Client: What catches my eye on this target, the GrdX protein from Coprothermobacter, is an aspartate followed directly by a phenylalanine on an exposed helix, with a second phenylalanine just beyond. A binder there has to satisfy a charge and greasy rings side by side. These are the sequences I start from.
Target, GrdX protein: MVVTNNKKVLETYPNQVQFIEGSVLDVFLQCEQLLKEGYDLVTHPLSGNLQVSKTPFKSVVLERSNENVQPKSLELIRLCIEKVKEGQPISYPDAVLEDFAFLDLELIKEPLEELL
Starting binder: RRRRRRREGLSEEERIERYLRRLLKMMRVQLKYVDENDDDEADEIAADLKEIMMKLFERRYGKEASKKAREAFRKFLREYRERRRRKKEKKKQQ

A model of the two together, with the target as the first chain:
Amino acid sequence: MVVTNNKKVLETYPNQVQFIEGSVLDVFLQCEQLLKEGYDLVTHPLSGNLQVSKTPFKSVVLERSNENVQPKSLELIRLCIEKVKEGQPISYPDAVLEDFAFLDLELIKEPLEELL
Amino acid sequence: RRRRRRREGLSEEERIERYLRRLLKMMRVQLKYVDENDDDEADEIAADLKEIMMKLFERRYGKEASKKAREAFRKFLREYRERRRRKKEKKKQQ
């Protein structure tokens, strides 16, 4: 399963997506909730973009675990939440938004398809 | 499925080149917003971005094709560092 605000990811994997109409912060908050419900991270939420506060799109691949909460994953997503809150929003031209959406999709293709 | 049917206009080498150019573009975009006043951090971020893009390229096209891309990423880093150095020399003259 992938949690994302990226419509390219929704279009490519419509049956694997929990789509978020919102910001990267909203994506990470949903990931935190899922981690509390027994999911675990498959992809690193900082993967492919070291400045998560500056990307307009983010996708995170999760899988159901043995229902034990993973403290390191929770710590990681909470650090990502703080990094996003510390950042300043950037307004990008549409062509650049398209390229961010492309990169985000590329980062999760292989991890997601390995779970299928 | 018909939307994903291949077109005869692009060779595999042309597709690889387009993918490489998009990755290099994304490096430029992300580095545009790095704090240039912190040289060590700027160089660290640029090197990390290169490693990430190299991994994406290698996963998509394999190690043989990534030999051709490696020089492009190295050239990008050299040009980025040179551009920052020239900007600093300009500021010293002002």
């Amino acid at each position: 399963m992938v949690v994302t605000n990226n419509k390219k990811v929704l279009e490519t994997y419509p049956n694997q997506v929990q789509f978020i109409e919102g910001s990267v912060l909203d994506v990470f908050l949903q990931c935190e909730q899922l981690l509390k419900e027994g999911y675990d991270l498959v992809t690193h939420p900082l993967s492919g973009n070291l400045q998560v506060s500056k990307t307009p799109f983010k996708s995170v691949v999760l899988e159901r675990s043995n229902e034990n909460v993973q403290p390191k994953s929770l710590e990681l997503i909470r650090l990502c939440i703080e990094k996003v809150k510390e950042g300043q929003p950037i307004s990008y031209p549409d062509a650049v938004l398209e390229d961010f959406a492309f990169l985000d999709l590329e980062l999760i293709k292989e991890p997601l398809e390995e779970l299928l | 499925r018909r939307r994903r049917r291949r077109r005869e206009g692009l060779s595999e080498e042309e597709r690889i080149e387009r993918y490489l150019r998009r990755l290099l573009k994304m490096m430029r975009v992300q580095l545009k917003y790095v704090d240039e006043n912190d040289d060590d951090e700027a160089d660290e971020i640029a090197a990390d971005l290169k490693e990430i893009m190299m991994k994406l390229f290698e996963r998509r096209y394999g190690k043989e094709a990534s030999k051709k891309a490696r020089e492009a990423f190295r050239k990008f880093l050299r040009e980025y560092r040179e551009r920052r150095r020239r900007k600093k020399e300009k500021k010293k003259q002002q």

Consultant: That aspartate is Asp99, and the rings are Phe100 and Phe102. The same target helix continues through Leu103, Glu106, Leu107 and Glu110, and loops around Leu50 and Tyr92 border it. The binder lays two helices across this surface. Everything we discuss here, structures and binding effects alike, is inferred by computation, not observed in an experiment.

Client: Let me begin with Val29Trp/Gln30Arg/Arg59Lys. The first two mutations sit on the binder's helix 1, the third on helix 2. How does this mutant do?

Consultant: It ranks far worse than the parent sequence, which stays as it is. In the parent sequence, Val29 and Gln30 both rest against the target's Phe100, the backbone of Gln30 hydrogen-bonds to Gln51, and Arg59 forms a salt bridge with Glu110. The model cannot place the mutant reliably, so its new contacts are unreadable. Bulky tryptophan and charged arginine are probably a poor match for the surface around Phe100, but the three mutations are not separated.

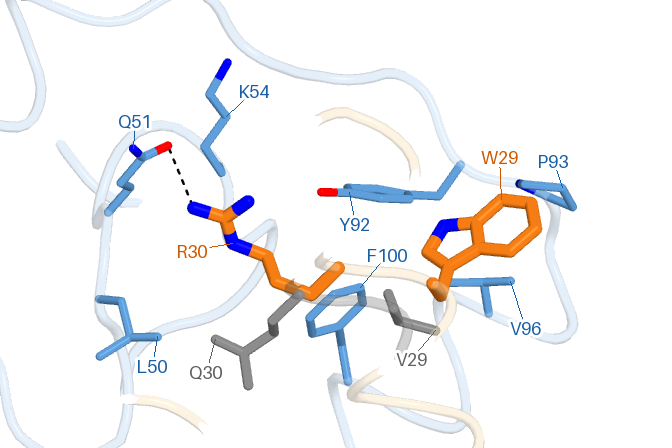
Val29Trp and Gln30Arg near the target's Phe100, Gln51 and Tyr92, with the old side chains in gray, the new ones in orange and the target's residues in blue. The close-ups each come from a single predicted structure, whose polar contacts are dashed; only those that persist from model to model count as bonds in the text.

Client: What about Tyr19Asn/Ile45Ser, with one mutation on each helix?

Consultant: This mutant is a far poorer predicted binder, and the parent sequence is kept. Tyr19 lies against the target's Phe102 and Glu106 and hydrogen-bonds to Glu106, whereas Ile45 only grazes Leu50 and Gln51. No trustworthy arrangement emerges for the mutant. Asparagine is smaller than tyrosine and has no ring, which may explain part of the loss; the share due to serine is unknown.

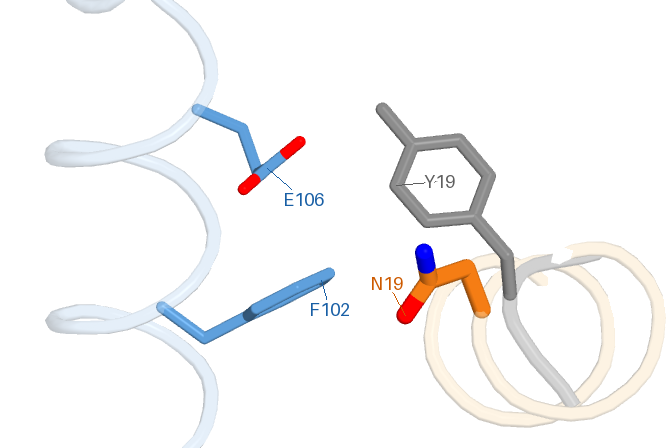
Tyr19Asn, laid onto the earlier design's pose, beside the target's Phe102 and Glu106.

Client: Next is Tyr33Gln/Ile52Phe/Arg59Phe: position 33 on helix 1, the other two on helix 2.

Consultant: It comes out far behind in the prediction, so nothing is carried forward. Tyr33 covers the target's Lys54, Ile90 and Tyr92, and its backbone hydrogen-bonds to Lys54. Ile52 sits on Gly48 and Leu50, and Arg59 pairs with Glu110. Once more the mutant's position is too uncertain to interpret. Losing the aromatic ring at 33 is a plausible cause, though either phenylalanine could also contribute.

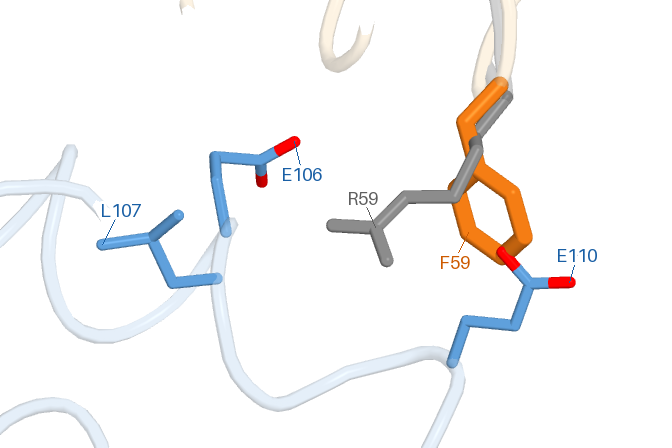
Arg59Phe, laid onto the earlier design's pose, near the target's Glu106, Leu107 and Glu110.

Client: Then Met26Tyr/Gln30Asn, both on helix 1?

Consultant: By the model, this mutant is much less likely to bind, and the parent sequence stands. Met26 touches the target's Asp99, Phe100 and Leu103, while Gln30 lies on Phe100 and hydrogen-bonds to Gln51 through its backbone. The prediction does not settle on a binding arrangement for the mutant. Tyrosine may simply be too large at 26, but the pair cannot be untangled.

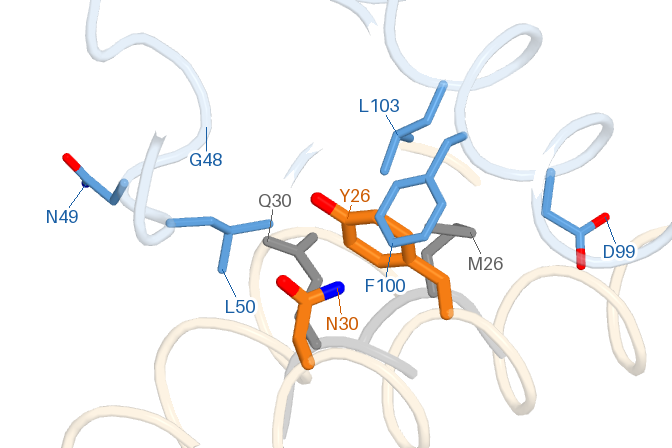
Met26Tyr and Gln30Asn near the target's Asp99, Phe100, Leu103 and Leu50.

Client: Gln30Ile/Arg59Gln changes helix 1 and helix 2 together. Where does it land?

Consultant: It ranks better, and both mutations are carried into the new parent sequence. Ile30 still rests on the target's Phe100, now without the backbone hydrogen bond to Gln51. Gln59 gives up the salt bridge with Glu110 and only skims Glu106 and Glu110. The whole binder shifts: Met26 reaches Phe102, Tyr33 reaches Pro93, and Glu44 hydrogen-bonds to Gln51. In exchange, Tyr19 loses its contacts with Phe102 and its hydrogen bond to Glu106, and Arg22 loses its salt bridge with Asp99. A hydrophobic side chain facing Phe100 probably helps, but the contribution of Gln59 is not isolated.

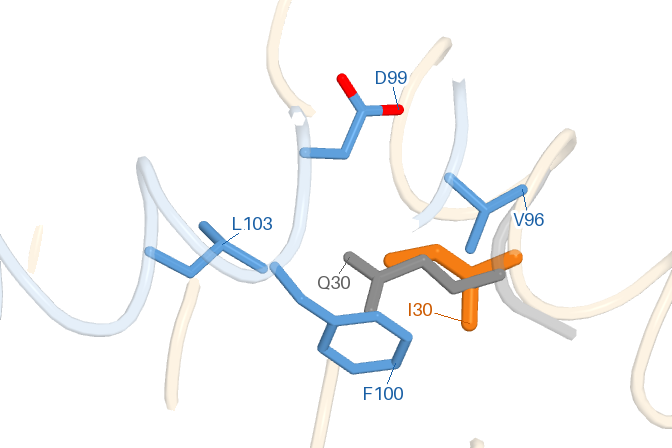
Gln30Ile near the target's Phe100, Val96, Asp99 and Leu103, with the old binder laid onto the new pose.

Client: On that new parent sequence, what do Met26Ala/Val29Asn do? Both are on helix 1.

Consultant: The mutant is a better predicted binder, so Ala26 and Asn29 are kept. Ala26 still meets the target's Asp99 and Leu103 but lets go of Phe102. Val29 had only brushed Val96 and Asp99; Asn29 hydrogen-bonds to Asp99. Nearby, Tyr19 regains its hydrogen bond to Glu106 and Arg22 its salt bridge with Asp99. A polar side chain beside a charged aspartate is a likely source of the gain, although the smaller residue at 26 may share in it.

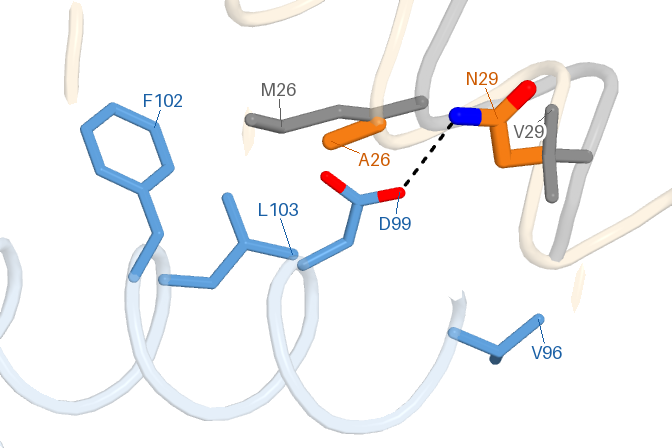
Met26Ala and Val29Asn around the target's Asp99, Val96, Phe102 and Leu103.

Client: Now Ile30Val/Glu41His/Asp48Arg, the last two on helix 2.

Consultant: It ranks far worse, and the parent sequence is unchanged. Val30 keeps the target's Phe100 but loses Asp99. His41 abandons Lys54 and merely skirts Gln51. Arg48 drops its packing on Asn49, keeps Leu50, and hydrogen-bonds to the backbone of Asn49. Elsewhere Lys25 gains a salt bridge with Asp99, but Glu44 loses its hydrogen bond to Gln51 and Asp38 its contact with Ile90. Replacing acidic Glu41 near a lysine may hurt, yet no single mutation can be blamed.

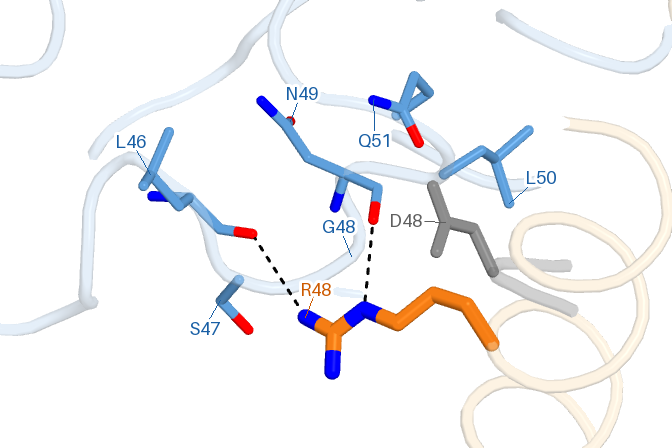
Asp48Arg beside the target's Asn49, Leu50 and Gln51.

Client: And Tyr19Leu/Tyr33Met, two tyrosines of helix 1?

Consultant: The mutant comes out behind in the prediction, so both tyrosines stay. Tyr19 hydrogen-bonds to the target's Glu106; Leu19 turns to Phe102 instead. The side chain of Tyr33 hydrogen-bonds to the backbone of Ser91, and Met33 loses that while still touching Tyr92, Pro93 and Val96. Leucine and methionine cannot replace the tyrosines' hydrogen bonds, which is the likeliest reason, though the two losses arrive together.

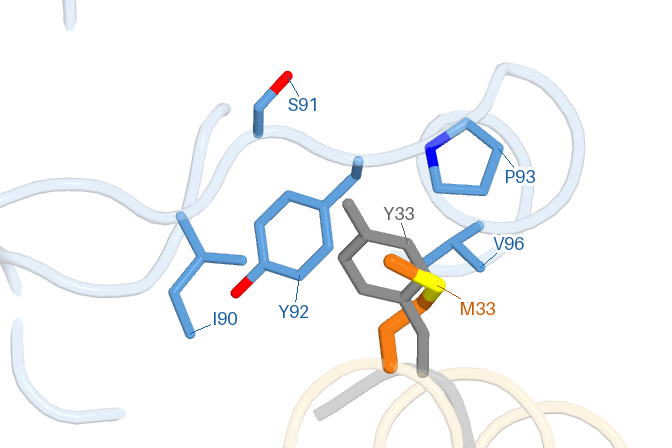
Tyr33Met near the target's Ser91, Tyr92, Pro93 and Val96.

Client: Asp38His/Ile45Leu/Leu56Ile puts one mutation in the loop between the helices and two on helix 2. Does it change anything?

Consultant: Yes, this mutant is more likely to bind, by the model, and all three mutations join the parent sequence. His38 stays on the target's Ile90, as Asp38 did. Leu45 moves from Leu50 to Lys54. Ile56 keeps Glu106 and Leu107 and adds Leu103. Around them, Gln59 gains a hydrogen bond to the backbone of Leu107, while Tyr33 loses its packing on Ser91. The contacts do not reveal which of the three earns the improvement.

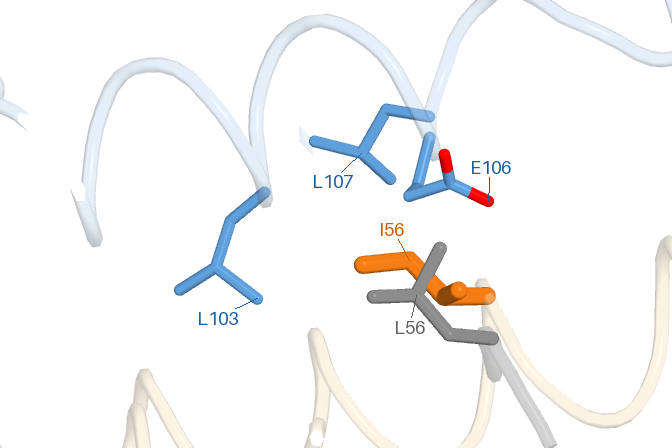
Leu56Ile against the target's Leu103, Glu106 and Leu107.

Client: With those in place, how about Glu41Asp/Ile52Gln, both on helix 2?

Consultant: It ranks level with the parent sequence and is not carried forward. Asp41 keeps both the salt bridge with the target's Lys54 and the contact with Ile90, as expected when the negative charge is preserved. Gln52 loses its firm hold on Leu50 and Leu107 and just grazes Ser47, Asn49 and Leu107. Met53 also lets go of Leu103, while Asp48 gains a hydrogen bond to the backbone of Leu50. The prediction shows no net cost.

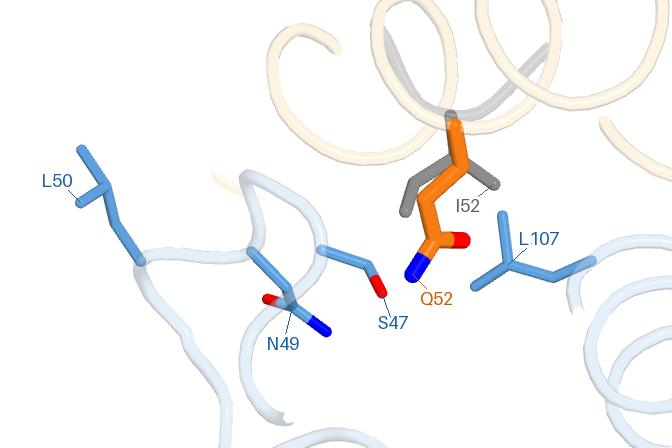
Ile52Gln near the target's Leu50, Leu107, Ser47 and Asn49.

Client: Glu44Tyr/Leu49Gly/Ile56Val, again on helix 2?

Consultant: No real difference is predicted, and the parent sequence remains. Tyr44 trades the hydrogen bond to the target's Gln51 for packing against it. Leu49 had scarcely met Leu103, and Gly49 has no lasting contact. Val56 holds Glu106 and Leu107 but not Leu103. Valine is still a compact hydrophobic residue, which may be why this change is tolerated here.

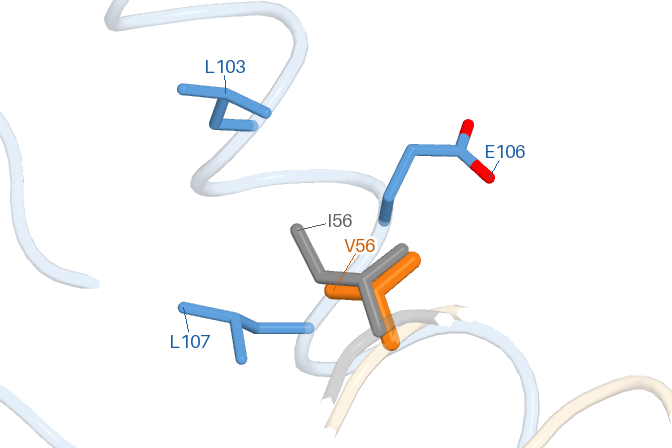
Ile56Val beside the target's Leu103, Glu106 and Leu107.

Client: If position 44 becomes smaller, as in Glu44Ala/Ile52Gln?

Consultant: The mutant is as likely to bind as the parent sequence, by the model, and it is not adopted. Ala44 rests on the target's Gln51 without the hydrogen bond. Gln52 again exchanges solid contact with Leu50 and Leu107 for light touches, this time on Asn49, Leu103 and Leu107. Glu41 also packs on Lys54. The hydrogen bond from Glu44 therefore seems dispensable in this setting.

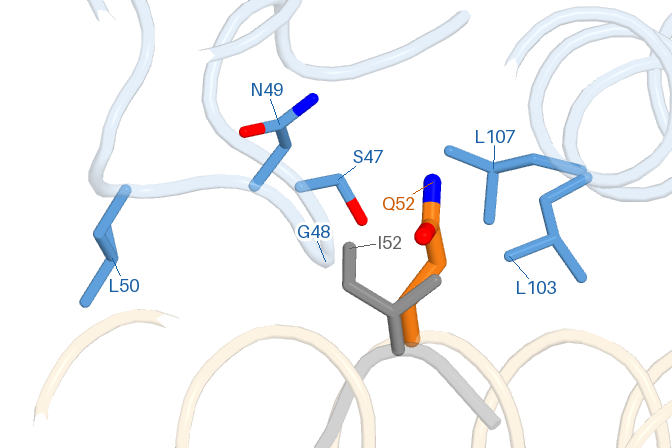
Ile52Gln near the target's Leu50, Leu103, Leu107 and Asn49.

Client: Ala26Pro/Ile56Leu touches the middle of helix 1 and the far part of helix 2. What happens?

Consultant: It is a poorer predicted binder, so Ala26 and Ile56 remain. Pro26 keeps the target's Asp99 but swaps Leu103 for Phe102, and Leu56 loses Leu103. Arg22 gives up its salt bridge with Asp99 and ends up near Lys109, a like charge. Proline fits badly inside a helix, so it is a reasonable suspect, but Leu56 is not cleared.

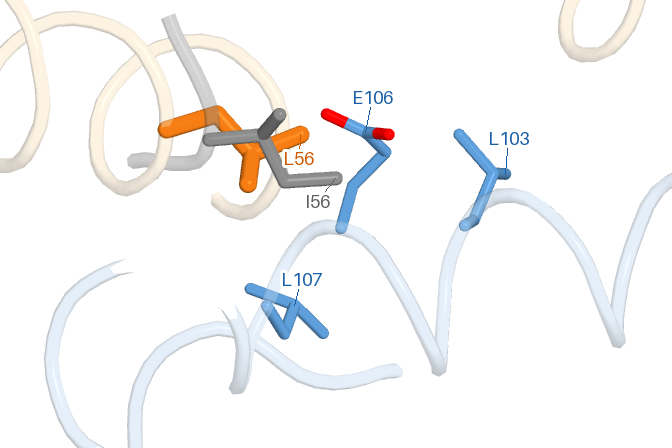
Ile56Leu near the target's Leu103, Glu106 and Leu107.

Client: The same leucine appears in His38Tyr/Ile56Leu, now with a loop mutation.

Consultant: This one ranks worse too, and the parent sequence holds. Tyr38 stays on the target's Ile90 and even adds a hydrogen bond to the backbone of Ser91. Gln59 gains one to the backbone of Glu106. Leu56 again misses Leu103, but so does Val56 in a mutant that ranks level. The contacts therefore do not explain this drop.

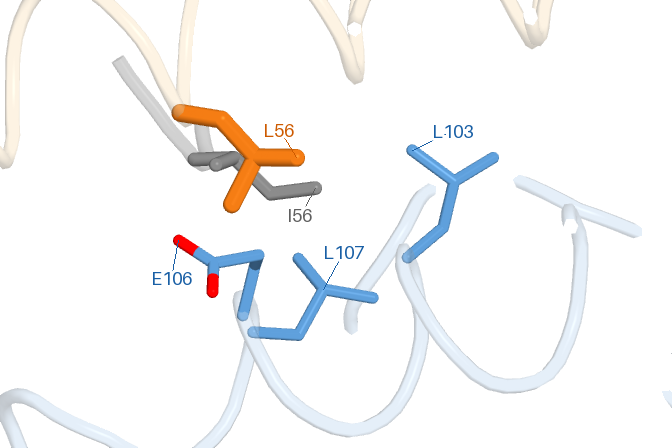
Ile56Leu beside the target's Leu103, Glu106 and Leu107.

Client: Leu45Ala/Met53Phe, both on helix 2?

Consultant: It falls behind the parent sequence in the prediction and is set aside. Leu45 packs on the target's Lys54 and Met53 on Leu103; neither Ala45 nor Phe53 keeps a stable contact. Alanine is probably too short to replace leucine here. Met53 also loses Leu103 in mutants that rank level, so that loss alone is a doubtful explanation.

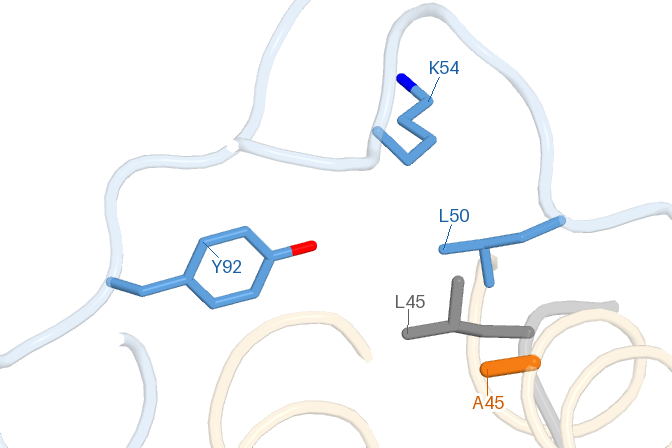
Leu45Ala near the target's Lys54, Leu50 and Tyr92.

Client: And Asp48Lys/Gln59His, at two ends of helix 2's contact face?

Consultant: By the model, the mutant is less likely to bind, and neither mutation is kept. Lys48 retains the target's Leu50 but loses Asn49. His59 stays on Glu110, losing Pro111 and the hydrogen bond to the backbone of Leu107. That missing hydrogen bond is a plausible cause, with the charge reversal at 48 as a second candidate.

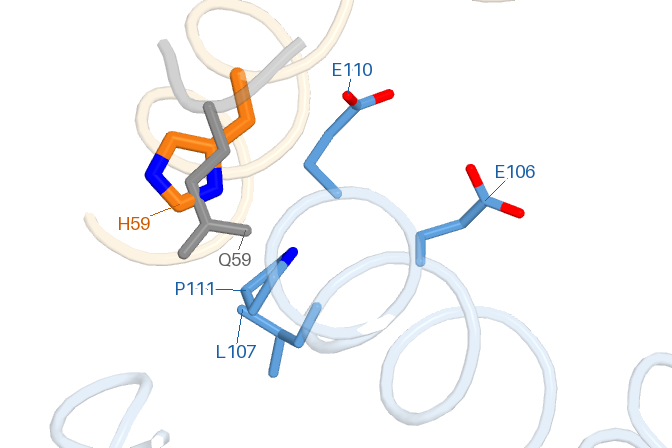
Gln59His near the target's Leu107, Glu110 and Pro111.

Client: Arg22Tyr/Gln59Trp places an aromatic residue on each helix.

Consultant: It ranks far worse, leaving the parent sequence in place. Tyr22 still covers the target's Phe102 but cannot form the salt bridge with Asp99. Trp59 keeps Glu110 and Pro111 while losing the hydrogen bond to the backbone of Leu107. Removing a positive charge beside an aspartate probably matters, but the two mutations are not tested apart.

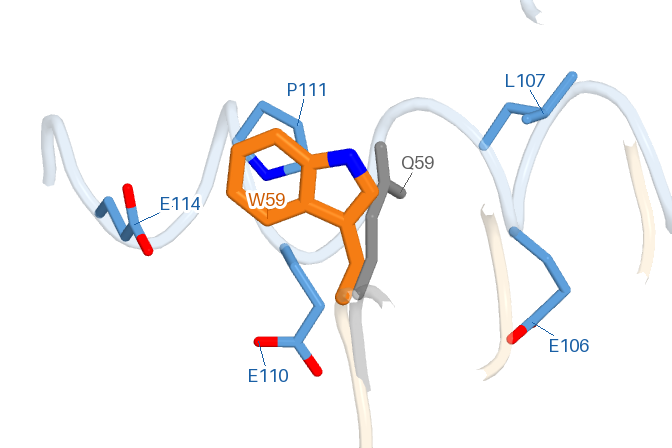
Gln59Trp near the target's Leu107, Glu110 and Pro111.

Client: Does Ile30Val/Glu44Asn, one mutation per helix, fare differently?

Consultant: It ranks about equal to the parent sequence, which is retained. Val30 loses the target's Asp99 but stays on Val96 and Phe100. Asn44 packs on Gln51 without the hydrogen bond. Valine is nearly as hydrophobic as isoleucine, which likely explains the tolerance.

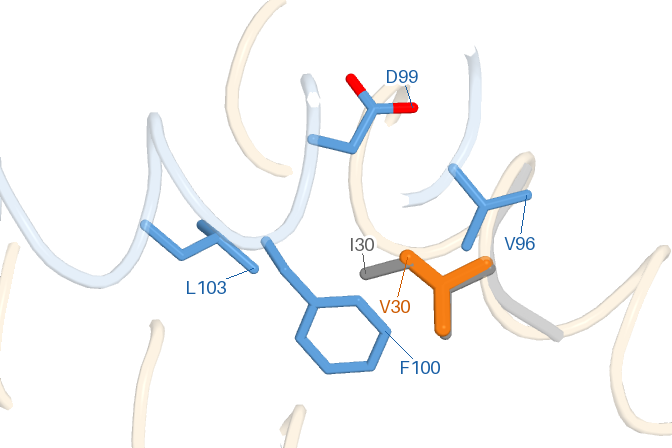
Ile30Val near the target's Val96, Asp99 and Phe100.

Client: Finally for helix 1, Leu23Trp/Ile30Phe, combined with Ile52Met on helix 2?

Consultant: The mutant comes out far behind in the prediction and is dropped. Trp23 adds the target's Leu103 to Phe102, Phe30 swaps Asp99 for Tyr92, and Met52 spreads over Gly48, Asn49, Leu50 and Leu103 but leaves Leu107. Meanwhile Asn29 loses its hydrogen bond to Asp99, Arg22 its contact with Phe102, and Ala26 its contact with Leu103. The larger aromatic residues may displace their neighbours, so extra contacts do not guarantee a better prediction.

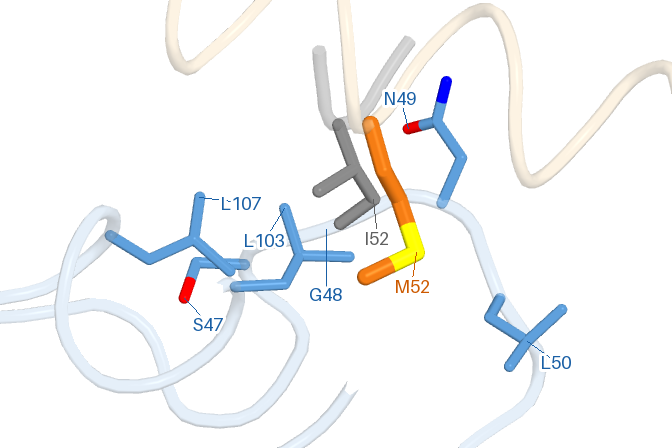
Ile52Met near the target's Leu50, Asn49, Leu103 and Leu107.

Client: Which design stands at the end?

Consultant: The best is the parent sequence carrying Ala26, Asn29, Ile30, His38, Leu45, Ile56 and Gln59. It ranks far better than the starting binder, and its modelled interface is confident.
Final binder: RRRRRRREGLSEEERIERYLRRLLKAMRNILKYVDENHDDEADELAADLKEIMMKIFEQRYGKEASKKAREAFRKFLREYRERRRRKKEKKKQQ

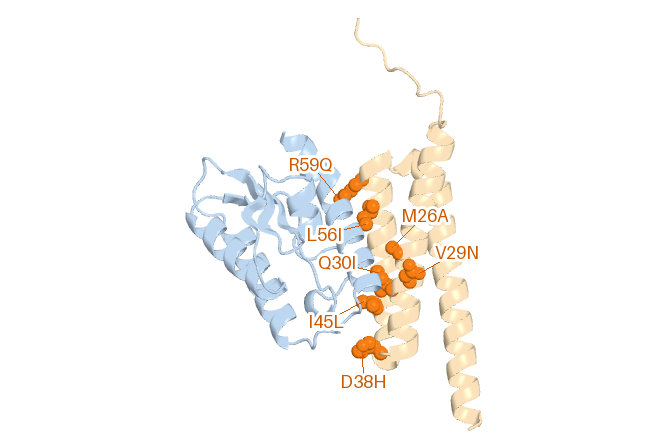
The whole final complex, with the target in pale blue, the binder in pale orange and the side chains that differ from the start as orange spheres.

Client: So what does this target want from a binder?

Consultant: On helix 1, the predictions favor an arginine at 22 and an asparagine at 29 for the target's Asp99, with a small alanine at 26 between them. They favor a compact hydrophobic residue at 30 against Phe100: isoleucine, with valine a close substitute. Tyrosines at 19 and 33 serve Glu106 and the backbone of Ser91, and every mutant that replaces either one ranks worse.

On helix 2, an acidic residue at 41 suits Lys54, and leucine at 45 packs on it too. Isoleucine at 56 covers Leu103, Glu106 and Leu107; valine is tolerated, while leucine appears only in poorer company after the switch to isoleucine. Glutamine at 59 is favored over the lysine, phenylalanine, histidine and tryptophan tried there, always alongside other mutations. Positions 44 and 52 are more forgiving: several residues pass at 44, and glutamine passes at 52.

The predictions advise against proline or tyrosine at 26, a positive charge at 48, and large aromatic residues crowded around Asp99 and Phe100. Most of these warnings come from combined mutations, so they are leads to test singly, not settled rules.